# Side-chain replacements in a minibinder against RimM

The target was ribosome maturation factor RimM from Bacteroidia.

Target sequence: MILRDEIFPIGQITKPHGLNGEMAFTTQSSILEDVDIPFVILEPDGLFVPFYIESVRMNTDTTGMIKLERIDSEEQAREFIGQNIYLQNMFLNEMEETEFEVEYFVGFEIIEFAKGNIGKITAVDDSTANMLFVVNHNNEEILIPVADEFITEIDHKKRRIYFTLPEGLLDL

Starting minibinder: RRRRRSKKTEEKIEEIRKLMKKEREEIKELIEILEAALRAPGLSSEEREFLIEQLEDLYQAMIDNYVYYSKLIKKLQ

The predicted pose of the binder on its target:
Amino acid sequence: MILRDEIFPIGQITKPHGLNGEMAFTTQSSILEDVDIPFVILEPDGLFVPFYIESVRMNTDTTGMIKLERIDSEEQAREFIGQNIYLQNMFLNEMEETEFEVEYFVGFEIIEFAKGNIGKITAVDDSTANMLFVVNHNNEEILIPVADEFITEIDHKKRRIYFTLPEGLLDL
Amino acid sequence: RRRRRSKKTEEKIEEIRKLMKKEREEIKELIEILEAALRAPGLSSEEREFLIEQLEDLYQAMIDNYVYYSKLIKKLQ
Repeated sequence: MILRDEIFPIGQITKPHGLNGEMAFTTQSSILEDVDIPFVILEPDGLFVPFYIESVRMNTDTTGMIKLERIDSEEQAREFIGQNIYLQNMFLNEMEETEFEVEYFVGFEIIEFAKGNIGKITAVDDSTANMLFVVNHNNEEILIPVADEFITEIDHKKRRIYFTLPEGLLDL
Repeated sequence: RRRRRSKKTEEKIEEIRKLMKKEREEIKELIEILEAALRAPGLSSEEREFLIEQLEDLYQAMIDNYVYYSKLIKKLQ
């Protein structure tokens, strides 16, 4: 039996494409393009079901088309609209070598090395030259600069991102 | 430095991939049979639970197929 704690989400099926079971999907991760992933997990009818990938291609940084084994018609594809696309935890290491749209982290908790759990990311503000995480900290909204050097670890399963921030950032 | 794979090693990897695909197709056929049976009208709750239990084992077997054979291939690389 495939358990929920053995998988993590990477995207969502959005609509059928064509007559042969291809489906449009969205994702905030490049892993399906960058890594030769053999199968994905979907949850039809409340069971976690593996589907081997026949083909995948990205149309944009966040949208693509996927053909899965055993989904071979438009009628079958319609049954999967809105399904989350999961990967099994064995692919977590491969996630660390891929690129992410920063919106992927909406819903993650920020864990700071010295201060602990800062709060949950509610939005990404990219209206300036520096991208900012909008974080709910003790019912107040704070802005945390996004920089690769601040990030020490990403836990995709627990949806936590570990930061080491310069002194004084949280005091503002 | 990476070692180059020999022609004999490449042939063995291809044999392993063929076995992996063959076993995956056998598991897939059983899944299709049981999924069709699960859609049949008039199933008791006992019959439904039994079919779901068998399907959960087959879904796990699809993953185990990949894990087992990918480890074998990795050892040859």

All structures and binding outcomes described here were predicted by computation rather than measured.

## Arg24→Ile/Glu56→Phe

Binder Arg24, in helix 1, lay against target Tyr52 and formed a salt bridge with target Glu69, while Glu56, in helix 2, touched target Met1 and Leu47. Replacing both was predicted to impair binding severely. The variant could not be placed reliably. Isoleucine cannot form the salt bridge, which may have contributed.

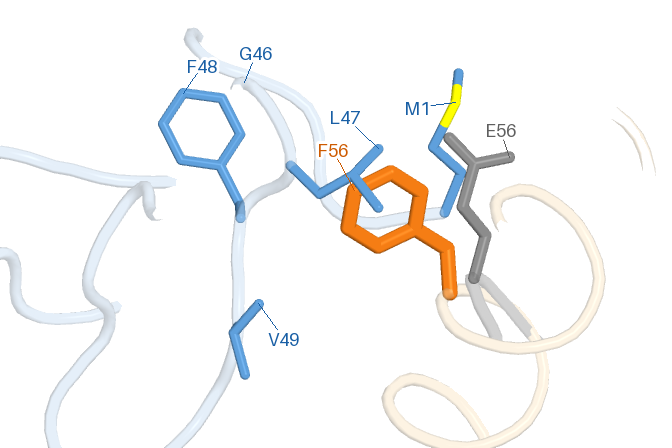
Glu56→Phe near target Met1 and Leu47, overlaid on the earlier design's pose, with the old side chain gray, the new one orange and target residues blue. These views use one predicted model apiece and draw its polar contacts as dashes; the text counts only contacts that most of the models share.

## Ile52→Met/Ile63→Leu

In helix 2, binder Ile52 contacted target Leu47, and Ile63 sat among target Ile2, Phe39 and Gln88. The calculation strongly disfavored this variant. Met52 only grazed Leu47. Leu63 additionally reached Ile41 and Pro50, but contacts elsewhere disappeared, including binder Met62's backbone hydrogen bond to target Tyr52. The altered shapes may have seated the helix less well.

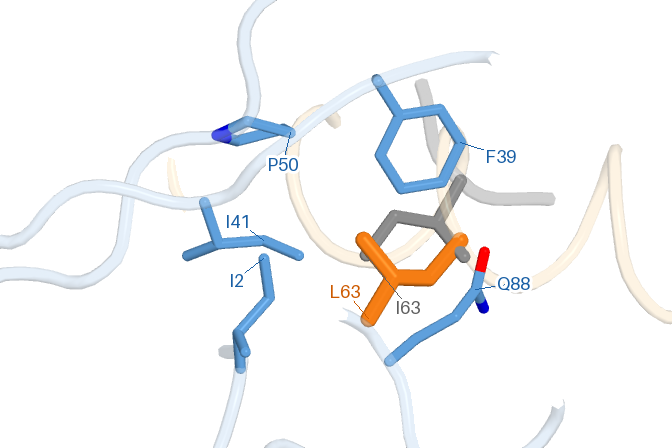
Ile63→Leu among target Ile2, Phe39, Ile41, Pro50 and Gln88.

## Glu56→Val/Tyr66→Phe

Glu56 bordered target Met1 and Leu47, and binder Tyr66 rested against target Pro38, Phe39, Met90 and Phe91. These replacements were expected to reduce affinity sharply. No dependable complex emerged, so the effect of removing the tyrosine hydroxyl could not be separated from that of introducing valine.

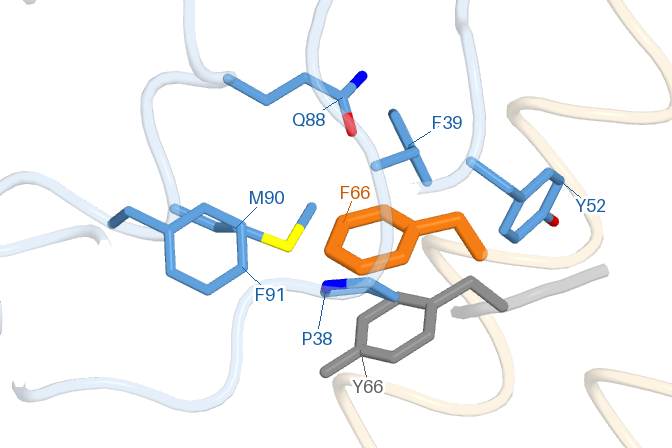
Tyr66→Phe beside target Pro38, Phe39, Met90 and Phe91.

## Arg24→Thr/Tyr66→Trp

This variant altered both the arginine paired with target Glu69 and the tyrosine on the patch around target Phe39. Predicted binding was greatly impaired, and the binder's position was uncertain. Lost charge pairing or an oversized ring could have been responsible.

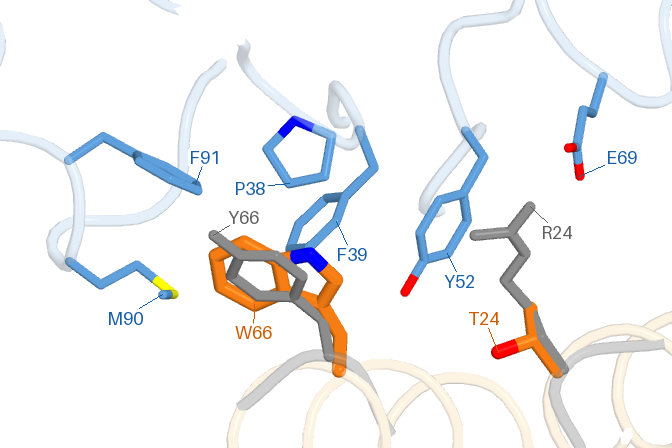
Arg24→Thr/Tyr66→Trp overlaid on the earlier design's pose, near target Phe39, Tyr52, Glu69 and Phe91.

## Lys28→Tyr/Glu56→Gln

Binder Lys28 formed a salt bridge with target Glu69 and touched target Arg70, while Glu56 met target Met1 and Leu47. The pair was predicted to improve binding and became the running best.

Tyr28 hydrogen-bonded to Glu69 and lay against both loop residues. Tyrosine plausibly suited this site because it offers a hydrogen-bond donor and a broad ring without putting positive charge beside Arg70. Gln56 retained only Met1. Elsewhere, binder Gln60 gained a hydrogen bond to the Met1 backbone, Ile63 reached target Pro50, and binder Glu25 no longer sat close to the like-charged Glu69, although Glu32 largely lost touch with Arg70. Neither replacement could be credited alone.

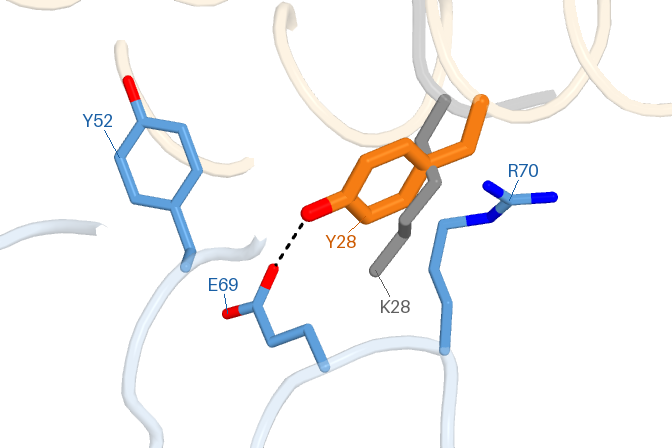
Lys28→Tyr with target Tyr52, Glu69 and Arg70.

## Glu25→Tyr/Glu32→Asp

In the running best, binder Glu25 had no persistent target contact, and Glu32 only brushed target Arg70. Their replacement was expected to enhance affinity, and this variant became the running best.

Tyr25 settled against target Glu69, and Asp32 formed a salt bridge with Arg70. Binder Gln56 regained target Leu47, while Gln60 lost its hydrogen bond. The gain may have reflected a neutral ring replacing an acid near Glu69, a shorter carboxylate better placed for Arg70, or both.

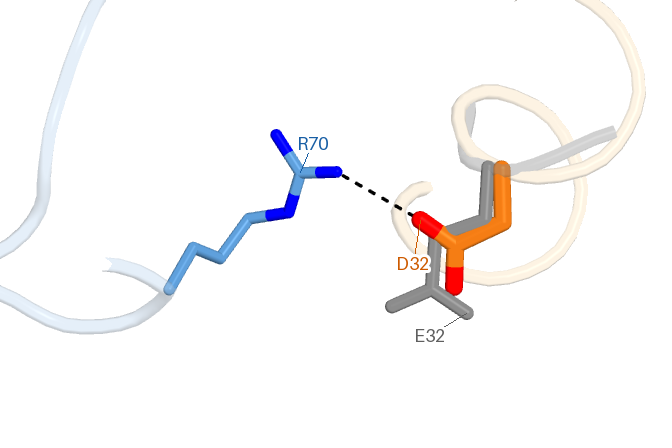
Glu32→Asp beside target Arg70.

## Lys21→Gln/Gln60→Thr

Both binder residues were peripheral, with Lys21 grazing target Glu69 and Gln60 grazing target Met1 and Ile2. The variant was heavily disfavored by the calculation and had no reliable placement. Such marginal contacts did not explain so large a loss.

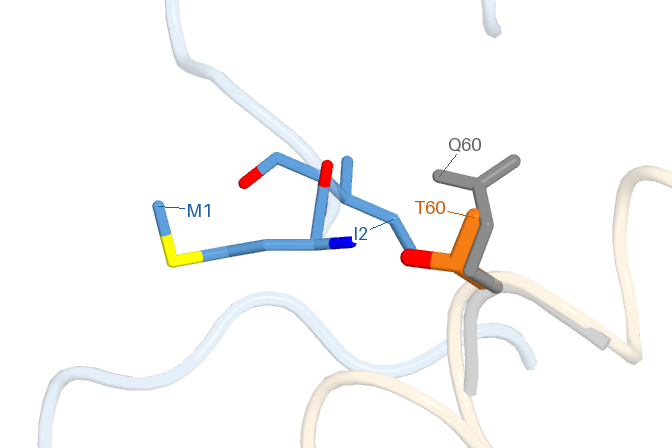
Gln60→Thr near target Met1 and Ile2, overlaid on the earlier design's pose.

## Gln56→Trp/Gln60→Glu

Binder Gln56 contacted target Met1 and Leu47, and Gln60 lightly touched Met1 and Ile2. These replacements were predicted to impair binding. Trp56 kept both partners and Glu60 hydrogen-bonded to the Met1 backbone, so the contacts offered no clear explanation.

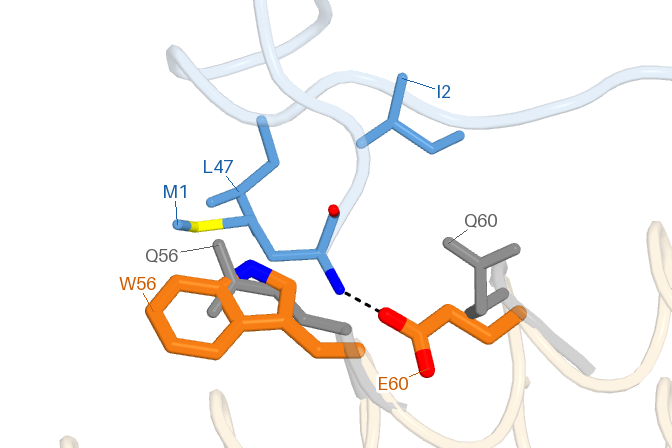
Gln56→Trp/Gln60→Glu with target Met1, Ile2 and Leu47.

## Arg24→Trp/Tyr25→His

Binder Arg24 and Tyr25 both engaged target Glu69, and the arginine also touched target Tyr52. A large reduction in affinity was expected for this variant. Trp24 contacted target Pro38 and Tyr52, and binder Tyr28 gained a hydrogen bond to the Tyr52 backbone. However, the salt bridge was gone and His25 scarcely reached Glu69, suggesting that the new contacts could not offset a weaker hold on that residue.

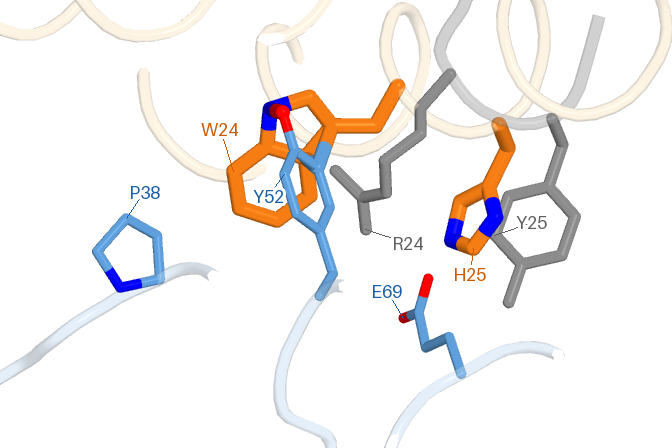
Arg24→Trp/Tyr25→His with target Pro38, Tyr52 and Glu69.

## Gln56→Ile/Met62→Arg

Gln56 adjoined target Met1 and Leu47. Binder Met62 lay across target Pro50 and Tyr52, with a backbone hydrogen bond to the latter. The calculation strongly disfavored the replacements. Ile56 kept its neighbors, and Arg62 preserved the hydrogen bond while adding one to the Pro50 backbone. Side-chain packing against Tyr52 was lost, as was binder Ile52's contact with Leu47. Nonpolar coverage may have mattered more than the extra bond.

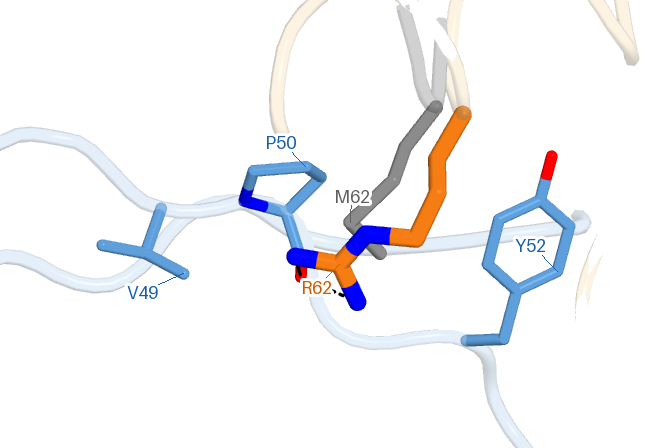
Met62→Arg beside target Val49, Pro50 and Tyr52.

## Glu35→Asn/Gln56→Glu

Binder Glu35 formed a salt bridge with target Arg70, and Gln56 touched target Met1 and Leu47. Predicted binding was essentially unchanged, and the running best was retained. Glu56 kept both contacts, whereas Asn35 had no lasting partner and binder Tyr28 lost its packing against target Glu69. The salt bridge seemed dispensable, perhaps because binder Asp32 also paired with Arg70.

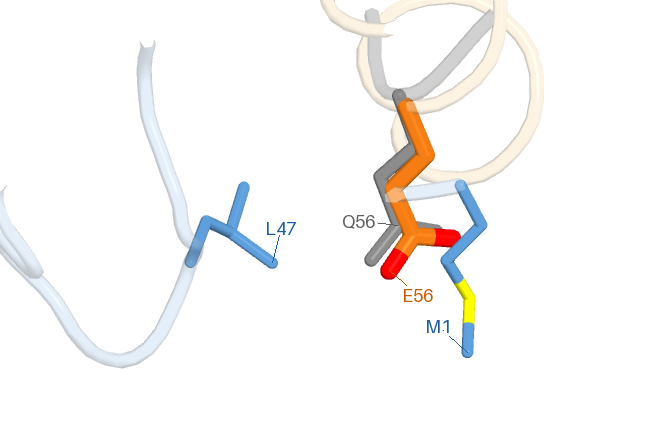
Gln56→Glu with target Met1 and Leu47.

## Gln56→Glu/Ile63→Val

Here the same replacement beside target Met1 and Leu47 accompanied shortening of binder Ile63, which touched target Ile2, Phe39, Pro50 and Gln88. The variant was predicted to impair binding greatly. The binder adopted a different pose, with Val63 against target Phe51 and Arg70 and Glu56 grazing target Tyr52. Because Glu56 had been tolerated in the preceding variant, valine underfilling the original site was the likelier cause.

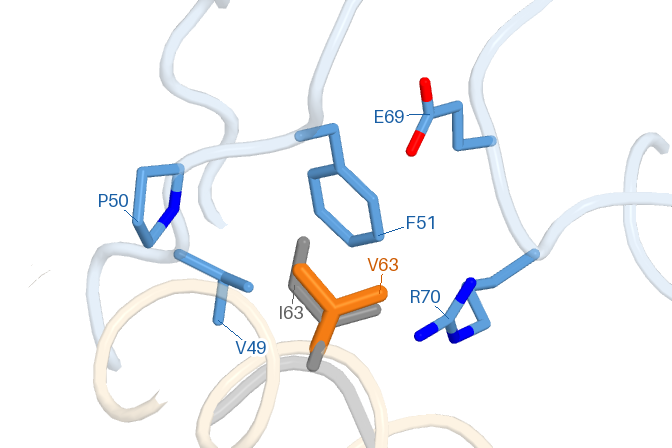
Ile63→Val near target Phe51 and Arg70, with the old binder overlaid on the new pose.

## Arg24→Glu/Tyr59→Lys

Arg24 paired with target Glu69, while binder Tyr59 covered target Val49 and Pro50. Affinity was expected to fall steeply, and no trustworthy arrangement was obtained. An acid facing Glu69 and a charge on the nonpolar strand surface were both plausible liabilities.

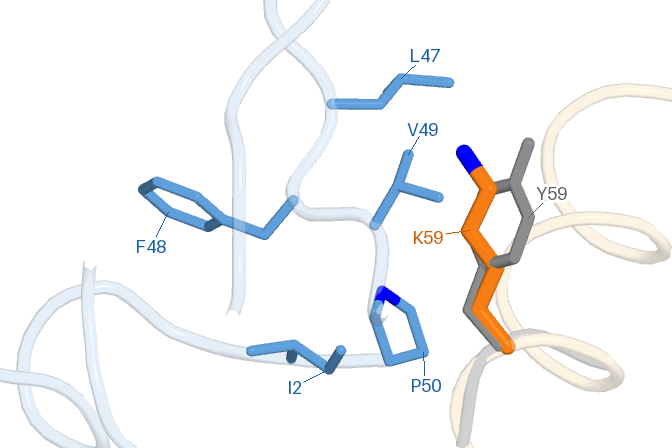
Tyr59→Lys near target Val49 and Pro50, overlaid on the earlier design's pose.

## Arg24→His/Gln56→Asn

Shorter side chains replaced Arg24, beside target Tyr52 and Glu69, and Gln56, beside target Met1 and Leu47. This combination was strongly disfavored by the calculation. The binder shifted, so that His24 touched Leu47 and hydrogen-bonded to the target Phe48 backbone, while Asn56 only brushed Tyr52. Binder Tyr25 and Ile52 lost their contacts. The shorter residues may have been unable to hold the original alignment.

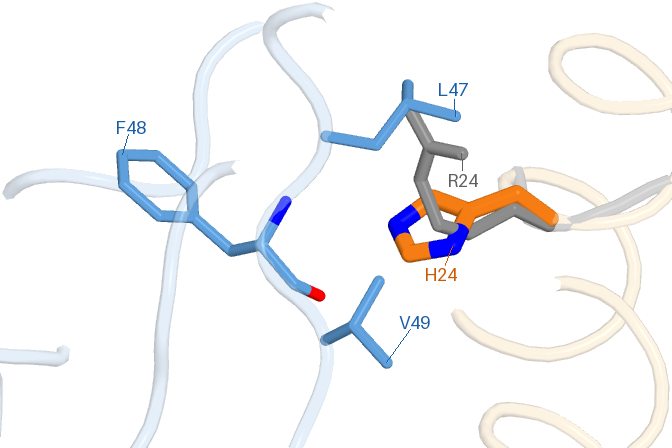
Arg24→His near target Leu47, Phe48 and Val49, with the old binder overlaid on the new pose.

## Lys21→Arg/Met62→Trp

Binder Lys21 skimmed target Glu69, and Met62 met target Pro50 and Tyr52. The replacements were expected to reduce affinity. Arg21 found no stable partner. Trp62 reached target Phe39 and Phe51 as well, but lacked the backbone hydrogen bond to Tyr52, which its bulk may have disrupted.

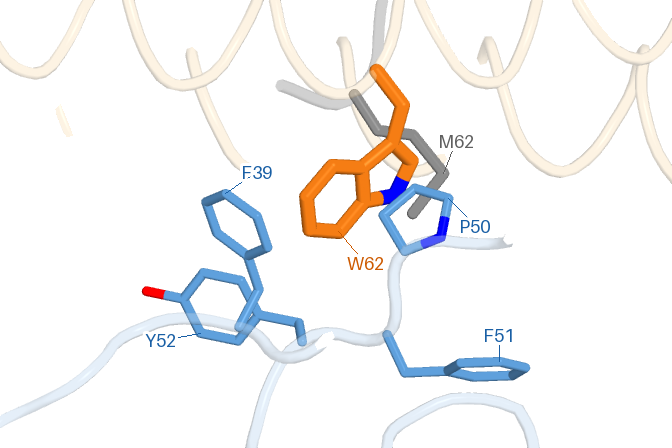
Met62→Trp among target Phe39, Pro50, Phe51 and Tyr52.

## Arg24→Ile/Ile31→Val

Arg24 contacted target Tyr52 and Glu69, whereas binder Ile31 made only glancing contact with target Arg70. The prediction was a severe impairment of binding. Val31 still grazed Arg70 and Ile24 still touched Tyr52, but the salt bridge and binder Tyr25's contact with Glu69 both vanished. This suggested that nonpolar contact could not substitute for the arginine's charge pairing.

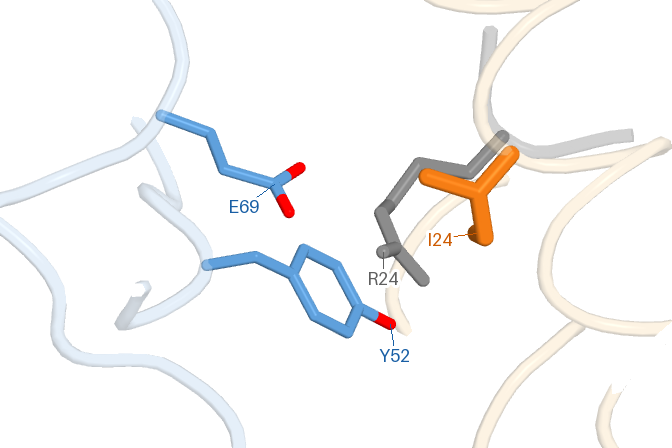
Arg24→Ile with target Tyr52 and Glu69.

## Lys21→Arg/Arg24→Tyr

Binder Lys21 lay at the fringe of target Glu69, while Arg24 paired with it and touched target Tyr52. The calculation disfavored this variant. In a different pose, both new residues contacted target Leu47, and Tyr24 also lay against target Phe48 and hydrogen-bonded to its backbone. Losing the salt bridge may have freed helix 1 to relocate.

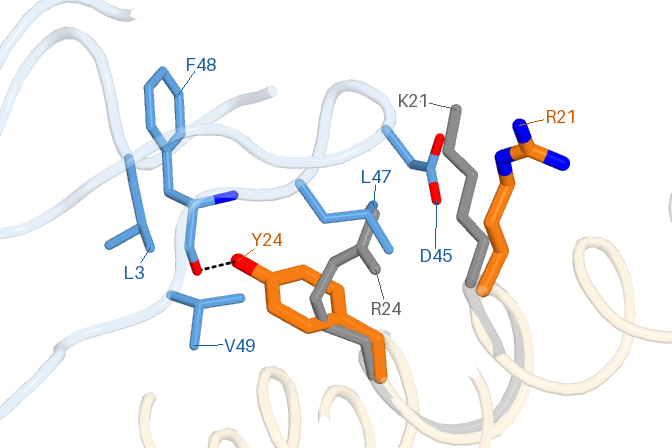
Lys21→Arg/Arg24→Tyr near target Leu47 and Phe48, with the old binder overlaid on the new pose.

## The final design

The best design overall carried Glu25→Tyr/Lys28→Tyr/Glu32→Asp/Glu56→Gln. It was predicted to bind far better than the starting design, with a confidently modelled interface.

Final sequence: RRRRRSKKTEEKIEEIRKLMKKERYEIYELIDILEAALRAPGLSSEEREFLIEQLQDLYQAMIDNYVYYSKLIKKLQ

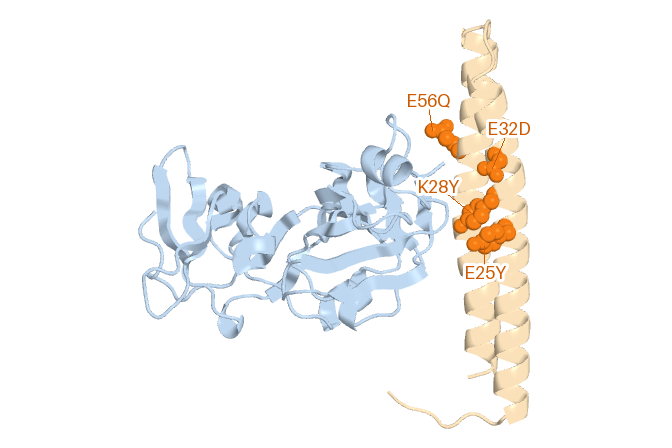
The final complex, with the target pale blue, the binder pale orange and side chains differing from the start as orange spheres.

## What the predictions favored against RimM

On helix 1, the predictions favored complementing the target's Glu69–Arg70 loop with arginine at 24, tyrosines at 25 and 28, and aspartate at 32. Every variant lacking Arg24 was disfavored, although each carried a second replacement. Glu35 appeared less important.

On helix 2, they favored keeping the largely nonpolar contacts: Ile52 against target Leu47, Tyr59 over Val49 and Pro50, Met62 against Pro50 and Tyr52, Ile63 beside Ile2 and Phe39, and Tyr66 and Val67 at the patch around Met90. Position 56 accommodated glutamine or glutamate, whereas variants with hydrophobic residues or asparagine there fared worse.

The changes to avoid, as far as paired replacements could show, were removing Arg24, placing charges at 59 or 62, enlarging 62 or 66 to tryptophan, and even conservative replacements at 63 or 66. Extra contacts did not improve predicted binding when they came at the expense of the Glu69 salt bridge or the existing fit against the target's strands.